Scientist: The target is a monooxygenase from Eubacteriales, possibly just one domain, and the binder is a 93-residue minibinder.

Target sequence: MSVLLFMKMDLGVEKDNFDEVIENAFDESGVKRMLGLPTLQWKIWGTDPVKREGCGCYLFADRKAAEVYAAQAVSMLGSREGVTNVTAQIWTISEEQTRITKGPIDLPMISELQASV

Starting binder: NFIFKSKKELYKELKKELKILKKYLKKKGLLNKKLKKLIKKMKKSKDAEEIFKYFTQAYREFVKVKDNGNEEELYVIFVEIYFIIEMLMEKEK

The predicted pose of the binder on its target:
Amino acid sequence: MSVLLFMKMDLGVEKDNFDEVIENAFDESGVKRMLGLPTLQWKIWGTDPVKREGCGCYLFADRKAAEVYAAQAVSMLGSREGVTNVTAQIWTISEEQTRITKGPIDLPMISELQASV
Amino acid sequence: NFIFKSKKELYKELKKELKILKKYLKKKGLLNKKLKKLIKKMKKSKDAEEIFKYFTQAYREFVKVKDNGNEEELYVIFVEIYFIIEMLMEKEK
Repeated sequence: MSVLLFMKMDLGVEKDNFDEVIENAFDESGVKRMLGLPTLQWKIWGTDPVKREGCGCYLFADRKAAEVYAAQAVSMLGSREGVTNVTAQIWTISEEQTRITKGPIDLPMISELQASV
Repeated sequence: NFIFKSKKELYKELKKELKILKKYLKKKGLLNKKLKKLIKKMKKSKDAEEIFKYFTQAYREFVKVKDNGNEEELYVIFVEIYFIIEMLMEKEK
């Protein structure tokens, strides 16, 4: 059963370098590596330059996998230069309501789309 | 936690987790020739980017050969290996 992982963090607050931190954190190679994250269906990447925040909203096909990833990701992201106050929340999806309002929770895992060899 | 481990320690953890992955795949009857080869390549490689390429191929093969979507133990092992490789790539930048 799919779950939502929501992660939020402060970016560049201490050194007033939000743009630099975002450029390094959202680099092309890091984004592409996310395509290899097991059970990931999709991720929405977000920023708020006024509040100096970044976020990620992930749809995972497996709750335990999301929990394992989240615990380690909080630690890893918090160790990055310019990144502080990392939090993670995992929510069960209200699937019927989500489908009615066109939330894309029925997409396959990224790996299922790439398993064509 | 992996963020406090040296590059050498992370490679040791990677080999340990790959052994666990192989054991669980065999136990579930999912360990085919392609998966054996990919796991061996990951163990032998000294380049984190190369290991990641083999890892993504291994996970795709697992997804292809599994019978149902309820392989939680294997999903968890794959996520743990993903994270070790990601930490290695960060240290090799």

Where do they meet?

Colleague: On a patch of target helices and loops that includes Arg33, Pro38, Tyr69 and Met109, contacted mainly by the binder's third and fourth helices. All structures and binding effects here are predictions, not measurements.

Scientist: The first trial is Phe83Met, in binder helix 4. The phenylalanine rests against target Tyr69, Gln72, Ala73 and Met76. How would you classify it?

Colleague: As affinity-enhancing in the prediction, so it is kept. Methionine retains those contacts except Ala73; its flexible chain may fit better than a rigid ring.

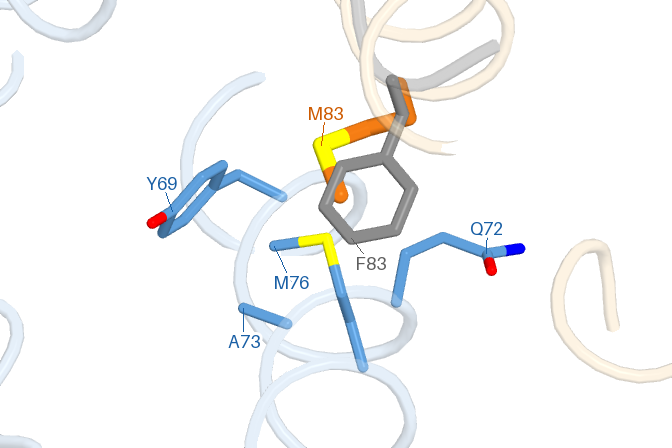
Phe83Met beside target Tyr69, Gln72, Ala73 and Met76, with the old side chain gray, the new one orange and target residues blue. In every panel, a dashed line is a polar contact in that particular model; the description keeps to bonds found in a majority of the models.

Scientist: Each trial builds on the best design so far. Binder Glu86 forms a salt bridge with target Arg33. Does Glu86Asp gain or lose affinity?

Colleague: Neither; predicted affinity is about unchanged, so glutamate stays. The shorter acid still reaches Arg33 and also touches target Met76.

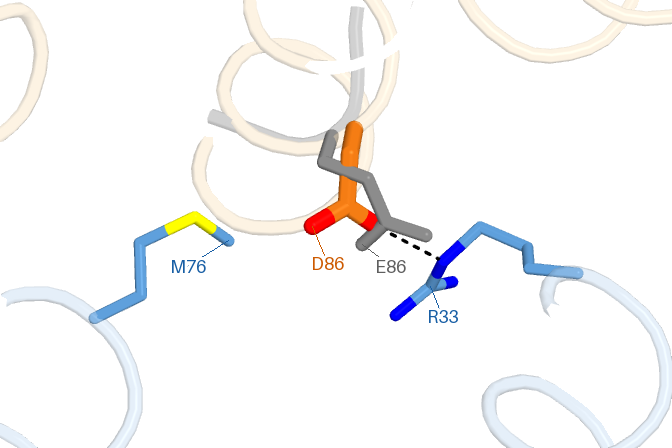
Glu86Asp with target Arg33 and Met76.

Scientist: Could Phe55Tyr, Tyr82Met and Glu90Leu together weaken binding? On the target, Phe55 touches Pro38, Glu90 pairs with Arg80, and Tyr82 covers Gly36, Leu37 and Pro38 while hydrogen-bonding to Arg33's backbone.

Colleague: Yes, the prediction is far weaker. Tyr55 shifts to target Gly36, Met82 loses the hydrogen bond and much of the loop packing, and Leu90 cannot form a salt bridge. Any of these might be responsible.

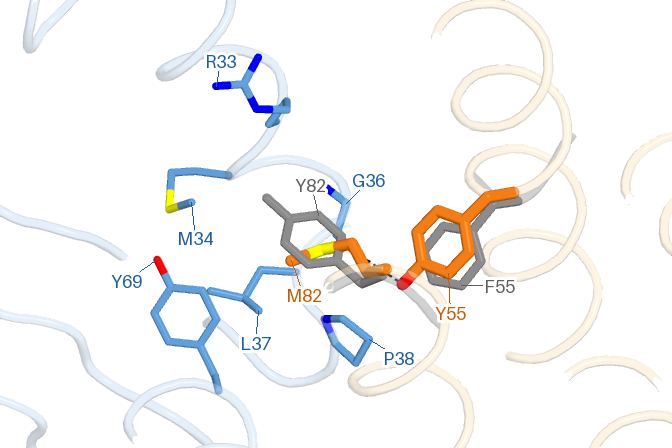
Tyr82Met and Phe55Tyr near target Arg33, Gly36, Leu37 and Pro38.

Scientist: Binder Tyr75 lies against target Thr39 and Asp62. True or false: Tyr75Phe would outperform the best design so far.

Colleague: False, they are predicted to tie, and tyrosine stays. Phenylalanine makes the same contacts, suggesting the hydroxyl adds little.

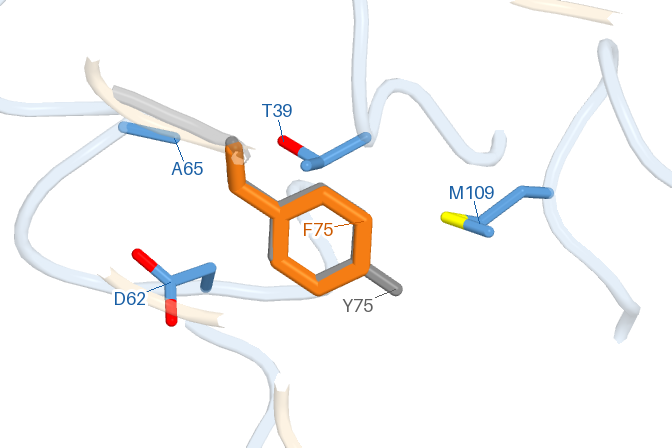
Tyr75Phe near target Thr39 and Asp62.

Scientist: Binder Val76, in helix 4, touches target Lys64. Does Val76Gln hurt or help?

Colleague: It hurts predicted binding. Glutamine only grazes target Lys64 and Val68. A compact nonpolar group probably suits the hydrocarbon part of that lysine better.

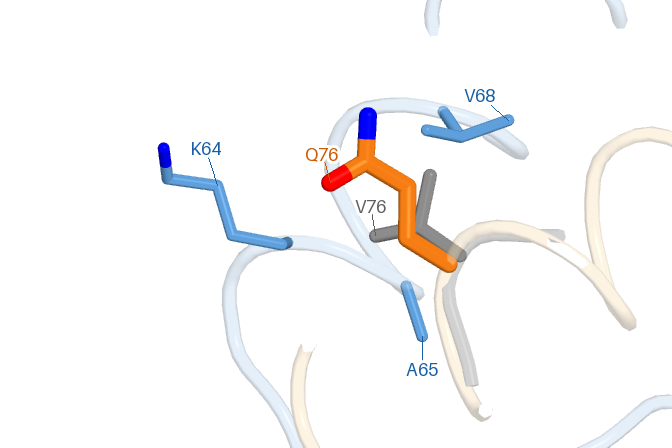
Val76Gln near target Lys64 and Val68.

Scientist: Classify Phe2Leu, Ile3Val and Glu72Thr together. In the binder's opening loop, Phe2 contacts target Gln72, and Ile3 target Ser75 and Ser79. Binder Glu72 lies against target Asp62 and Lys64.

Colleague: Predicted to enhance affinity, and all three carry forward. Leu2 still touches Gln72, Val3 adds target Met76, and Thr72 hydrogen-bonds to Asp62. Replacing repulsion between two acids with a hydrogen bond plausibly helps, though no mutation is isolated.

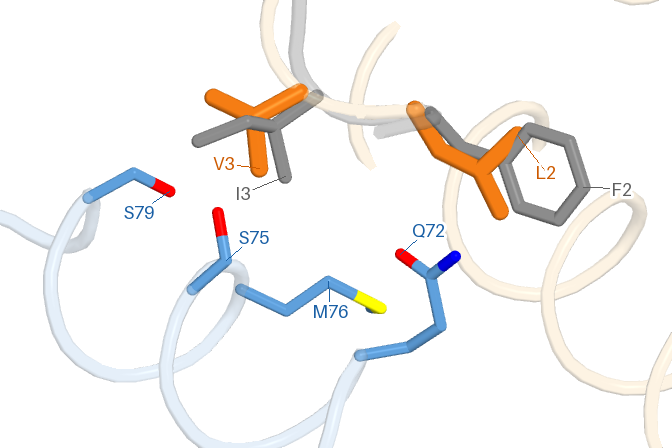
Ile3Val and Phe2Leu with target Gln72, Ser75, Met76 and Ser79.

Scientist: Does combining Val63Gln, Glu86Met and Met87Glu gain or lose affinity? Val63, in helix 3, touches target Met109 and Glu112. Glu86 pairs with target Arg33, and both it and Met87 touch target Met76.

Colleague: Neither, by prediction, so none is kept. Gln63 trades packing for hydrogen bonds to target Ser111 and Glu112, Met86 leans on Arg33, and Glu87 still touches Met76. Gains and losses may cancel.

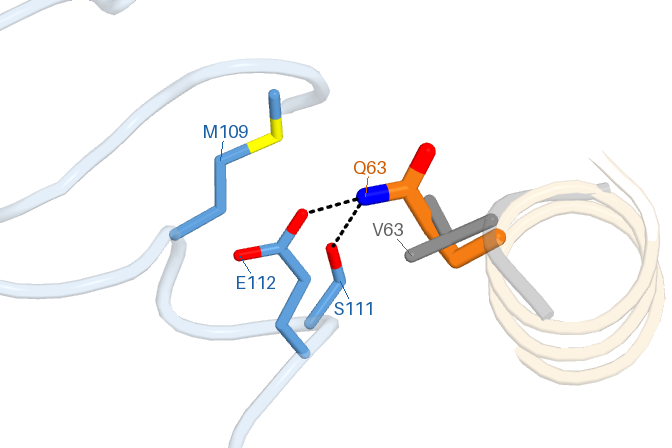
Val63Gln with target Met109, Ser111 and Glu112.

Scientist: Could Glu86Met alone weaken the interaction, given the glutamate's salt bridge to target Arg33?

Colleague: Unlikely; predicted binding stays similar, and the design stands. Methionine lies against target Arg33 and Met76, so packing can apparently replace the charge pair.

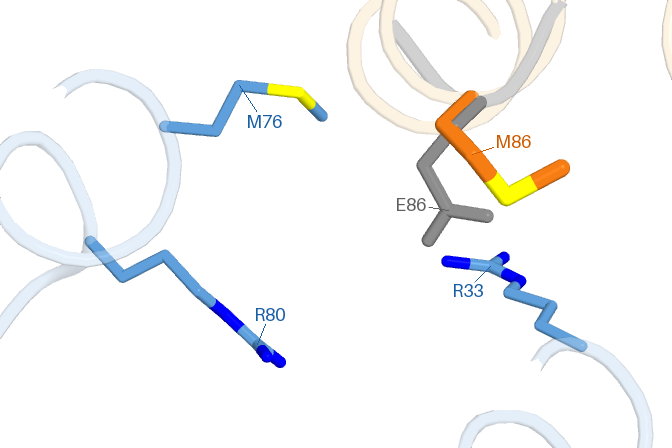
Glu86Met near target Arg33 and Met76.

Scientist: Next come Phe52Ile, Tyr59Val and Tyr82Leu. On the target, Phe52 touches Arg33; Tyr59 touches Pro38 and Ser111 and hydrogen-bonds to Thr39's backbone; Tyr82 holds Arg33's backbone and the following loop. True or false: this variant would do better.

Colleague: False, it is predicted to do far worse. Ile52 makes only glancing contact, Val59 keeps just Pro38, and Leu82 just Leu37. Both backbone hydrogen bonds vanish. The smaller side chains probably cannot cover this loop as the rings do.

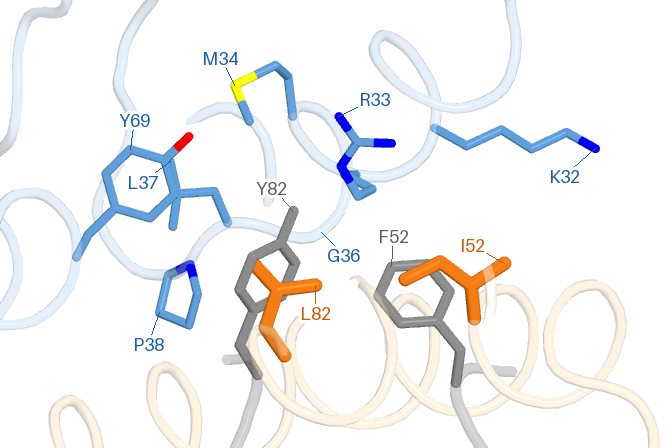
Tyr82Leu and Phe52Ile near target Lys32, Arg33, Leu37 and Pro38.

Scientist: Do Arg60Leu, Val63Leu and Met83Lys hurt or help? Arg60 hydrogen-bonds to target Gln114, Val63 touches target Met109 and Glu112, and Met83 sits against target Tyr69, Gln72 and Met76.

Colleague: They hurt predicted binding badly. No reliable bound arrangement emerges, so new contacts are unknown. Burying lysine's charge at position 83 could be costly, but that is conjecture.

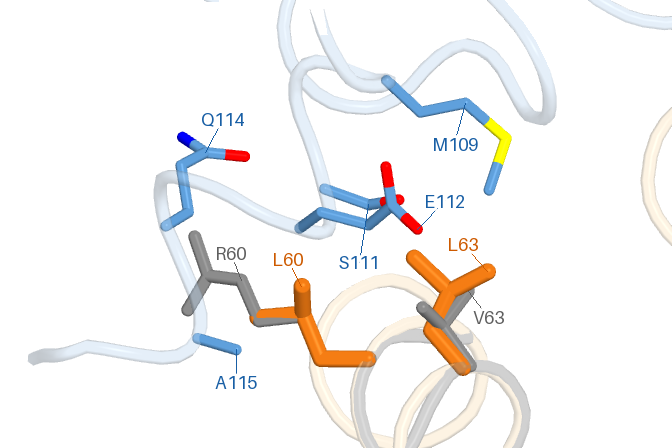
Arg60Leu and Val63Leu, laid onto the earlier design's pose, near target Met109, Glu112 and Gln114.

Scientist: How would you classify Leu2Ile, Val3Ala and Glu80Arg? Leu2 touches target Gln72, Val3 target Ser75, Met76 and Ser79, and Glu80 just brushes target Val68.

Colleague: Neutral in the prediction, and not adopted. Ile2 gains Met76, Ala3 loses Ser79, and Arg80 on the binder remains peripheral. These edge positions seem tolerant.

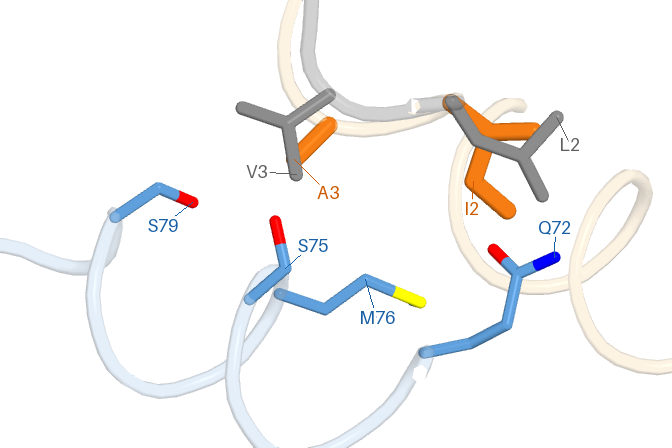
Val3Ala and Leu2Ile with target Gln72, Ser75, Met76 and Ser79.

Scientist: Arg60 hydrogen-bonds to target Gln114, Thr72 to target Asp62, and Tyr82 to target Arg33's backbone. Is affinity gained or lost with Arg60Gln, Thr72Ser and Tyr82Trp?

Colleague: Neither; predicted affinity holds, and the design stays as it is. Gln60 hardly reaches Gln114, but Ser72 and Trp82 keep their hydrogen bonds. Tryptophan also contacts target Met34, Leu37, Pro38 and Tyr69, so another large ring with a donor seems acceptable.

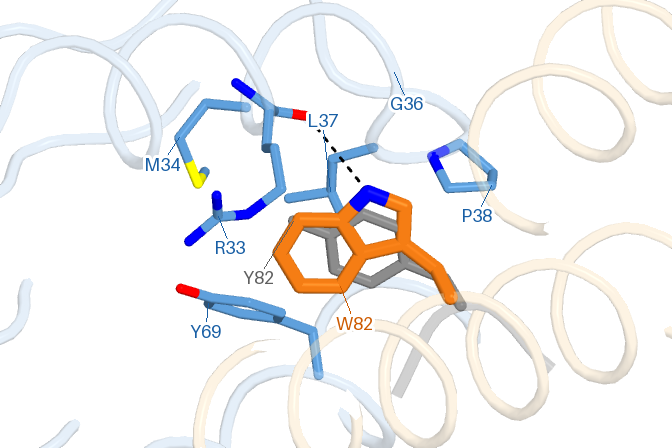
Tyr82Trp among target Arg33, Met34, Leu37, Pro38 and Tyr69.

Scientist: Could Phe55Leu, Tyr59Phe and Glu86Asp weaken binding? Both rings touch target Pro38, Tyr59 hydrogen-bonds to target Thr39, and Glu86 pairs with target Arg33.

Colleague: Unlikely; the prediction is similar, and none is retained. Leu55 loses steady contact, while Asp86 keeps the salt bridge. Phe59 lacks the hydrogen bond but touches target Pro38, Thr39, Met109 and Ser111, suggesting the ring matters more than its hydroxyl.

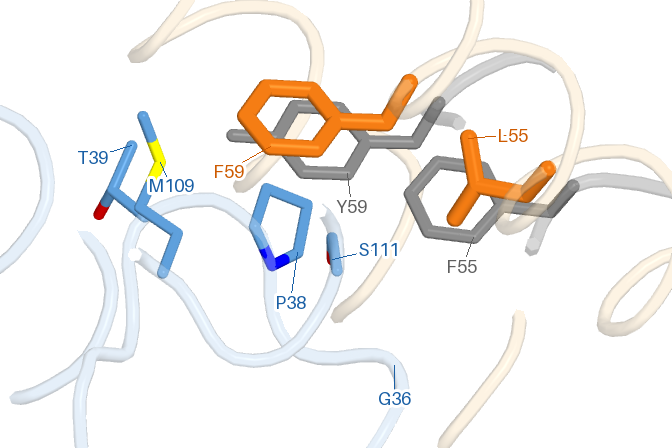
Tyr59Phe and Phe55Leu near target Pro38, Thr39, Met109 and Ser111.

Scientist: Binder Lys64 grazes target Ala115, Val76 touches target Lys64 and Val68, and Glu86 pairs with target Arg33. True or false: Lys64Glu, Val76Glu and Glu86Asn would improve binding.

Colleague: False, the variant is predicted to underperform. Glu64 has no stable contact, and Asn86 trades the salt bridge for a hydrogen bond. Glu76 keeps both neighbors without forming a salt bridge. As with glutamine, polarity there may be unwelcome, though it isn't isolated here.

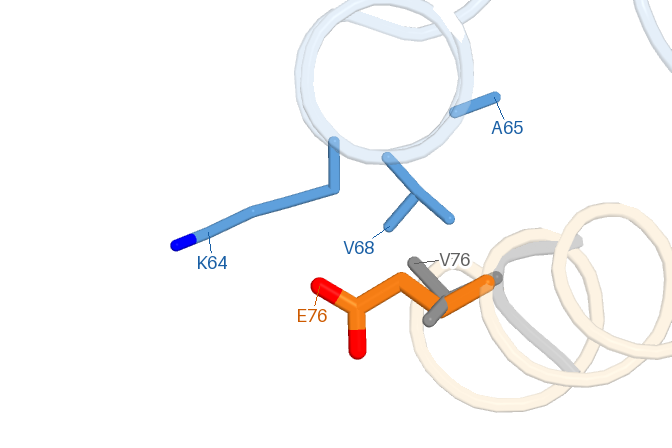
Val76Glu near target Lys64 and Val68.

Scientist: Do Val63Leu, Glu86Met and Met87Glu hurt or help? Val63 touches target Met109 and Glu112, Glu86 pairs with target Arg33, and Met87 touches target Met76.

Colleague: They help predicted binding, and all are kept. Leu63 adds target Ser111, Met86 rests on Arg33, and Glu87 scarcely reaches Met76. The same combination with Gln63 only ties, which points to leucine, probably through fuller nonpolar packing.

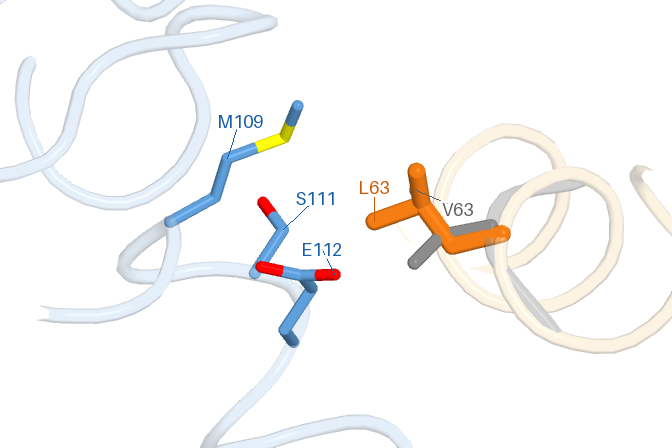
Val63Leu with target Met109, Ser111 and Glu112.

Scientist: Classify Lys43Arg, Tyr75Asn and Met86Asp. Lys43, in helix 2, has no lasting target contact; Tyr75 touches target Thr39, Asp62 and Met109; Met86 touches target Arg33.

Colleague: Predicted neutral, so they are left out. Arg43 stays clear of the target, Asn75 loses Met109 but hydrogen-bonds to Asp62, and Asp86 restores a salt bridge with Arg33. Polar contacts may offset the lost packing.

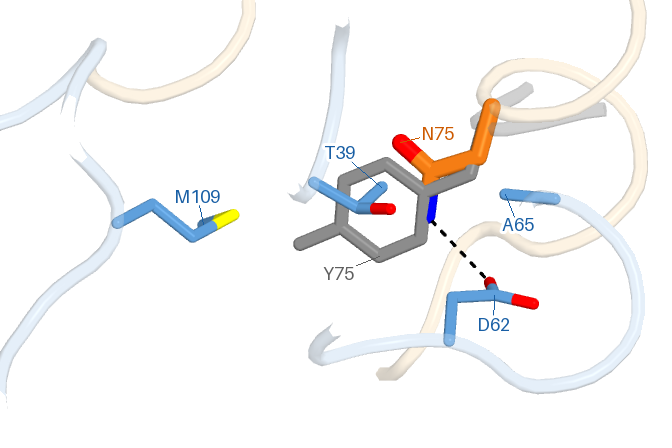
Tyr75Asn near target Thr39, Asp62 and Met109.

Scientist: Do Arg60Gln, Tyr82Gln and Lys93Tyr gain or lose affinity? On the target, Arg60 touches Gln114 and Ala115, Tyr82 holds Arg33's backbone, the loop and Tyr69, and Lys93 sits near the like-charged Arg33 and Arg80.

Colleague: Predicted affinity drops sharply. Gln60 hydrogen-bonds to target Ser111's backbone, and Tyr93 makes no steady contact. Gln82 keeps the hydrogen bond and loop contacts but loses Tyr69. The missing ring is a suspect, though the contacts don't explain so large a drop.

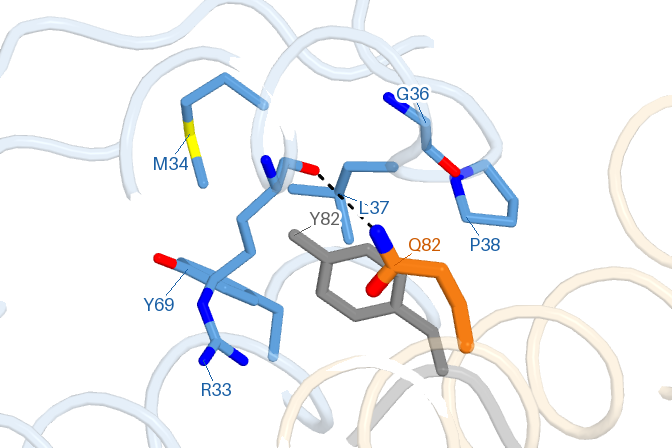
Tyr82Gln among target Arg33, Gly36, Leu37, Pro38 and Tyr69.

Scientist: Which design is best overall?

Colleague: The one carrying Phe2Leu, Ile3Val, Val63Leu, Glu72Thr, Phe83Met, Glu86Met and Met87Glu. It is predicted to bind far better than the start, with a confidently modelled interface.

Final binder: NLVFKSKKELYKELKKELKILKKYLKKKGLLNKKLKKLIKKMKKSKDAEEIFKYFTQAYREFLKVKDNGNETELYVIFVEIYMIIMELMEKEK

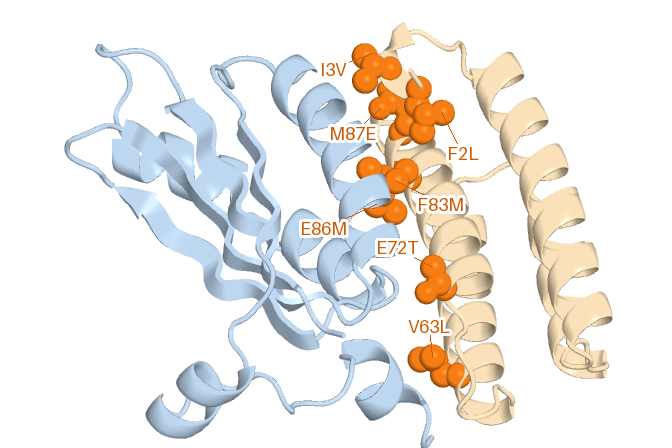
The final complex, target pale blue and binder pale orange, with side chains that differ from the start as orange spheres.

Scientist: What does this target want from a binder?

Colleague: The predictions favor aromatic rings at binder positions 59 and 82, around target Pro38, with the one at 82 donating a hydrogen bond to target Arg33's backbone. They favor nonpolar packing from Leu63 against target Met109, Val76 against target Lys64 and Val68, and Met83 against target Tyr69. A small hydroxyl side chain at binder position 72 appears to suit target Asp62, while positions 2, 3, 75 and 86 allow some variety.

Avoid polar replacements at 76, and be wary of lysine at 83 or losing the ring at 82. Those last two accompany large predicted losses, though always alongside other mutations.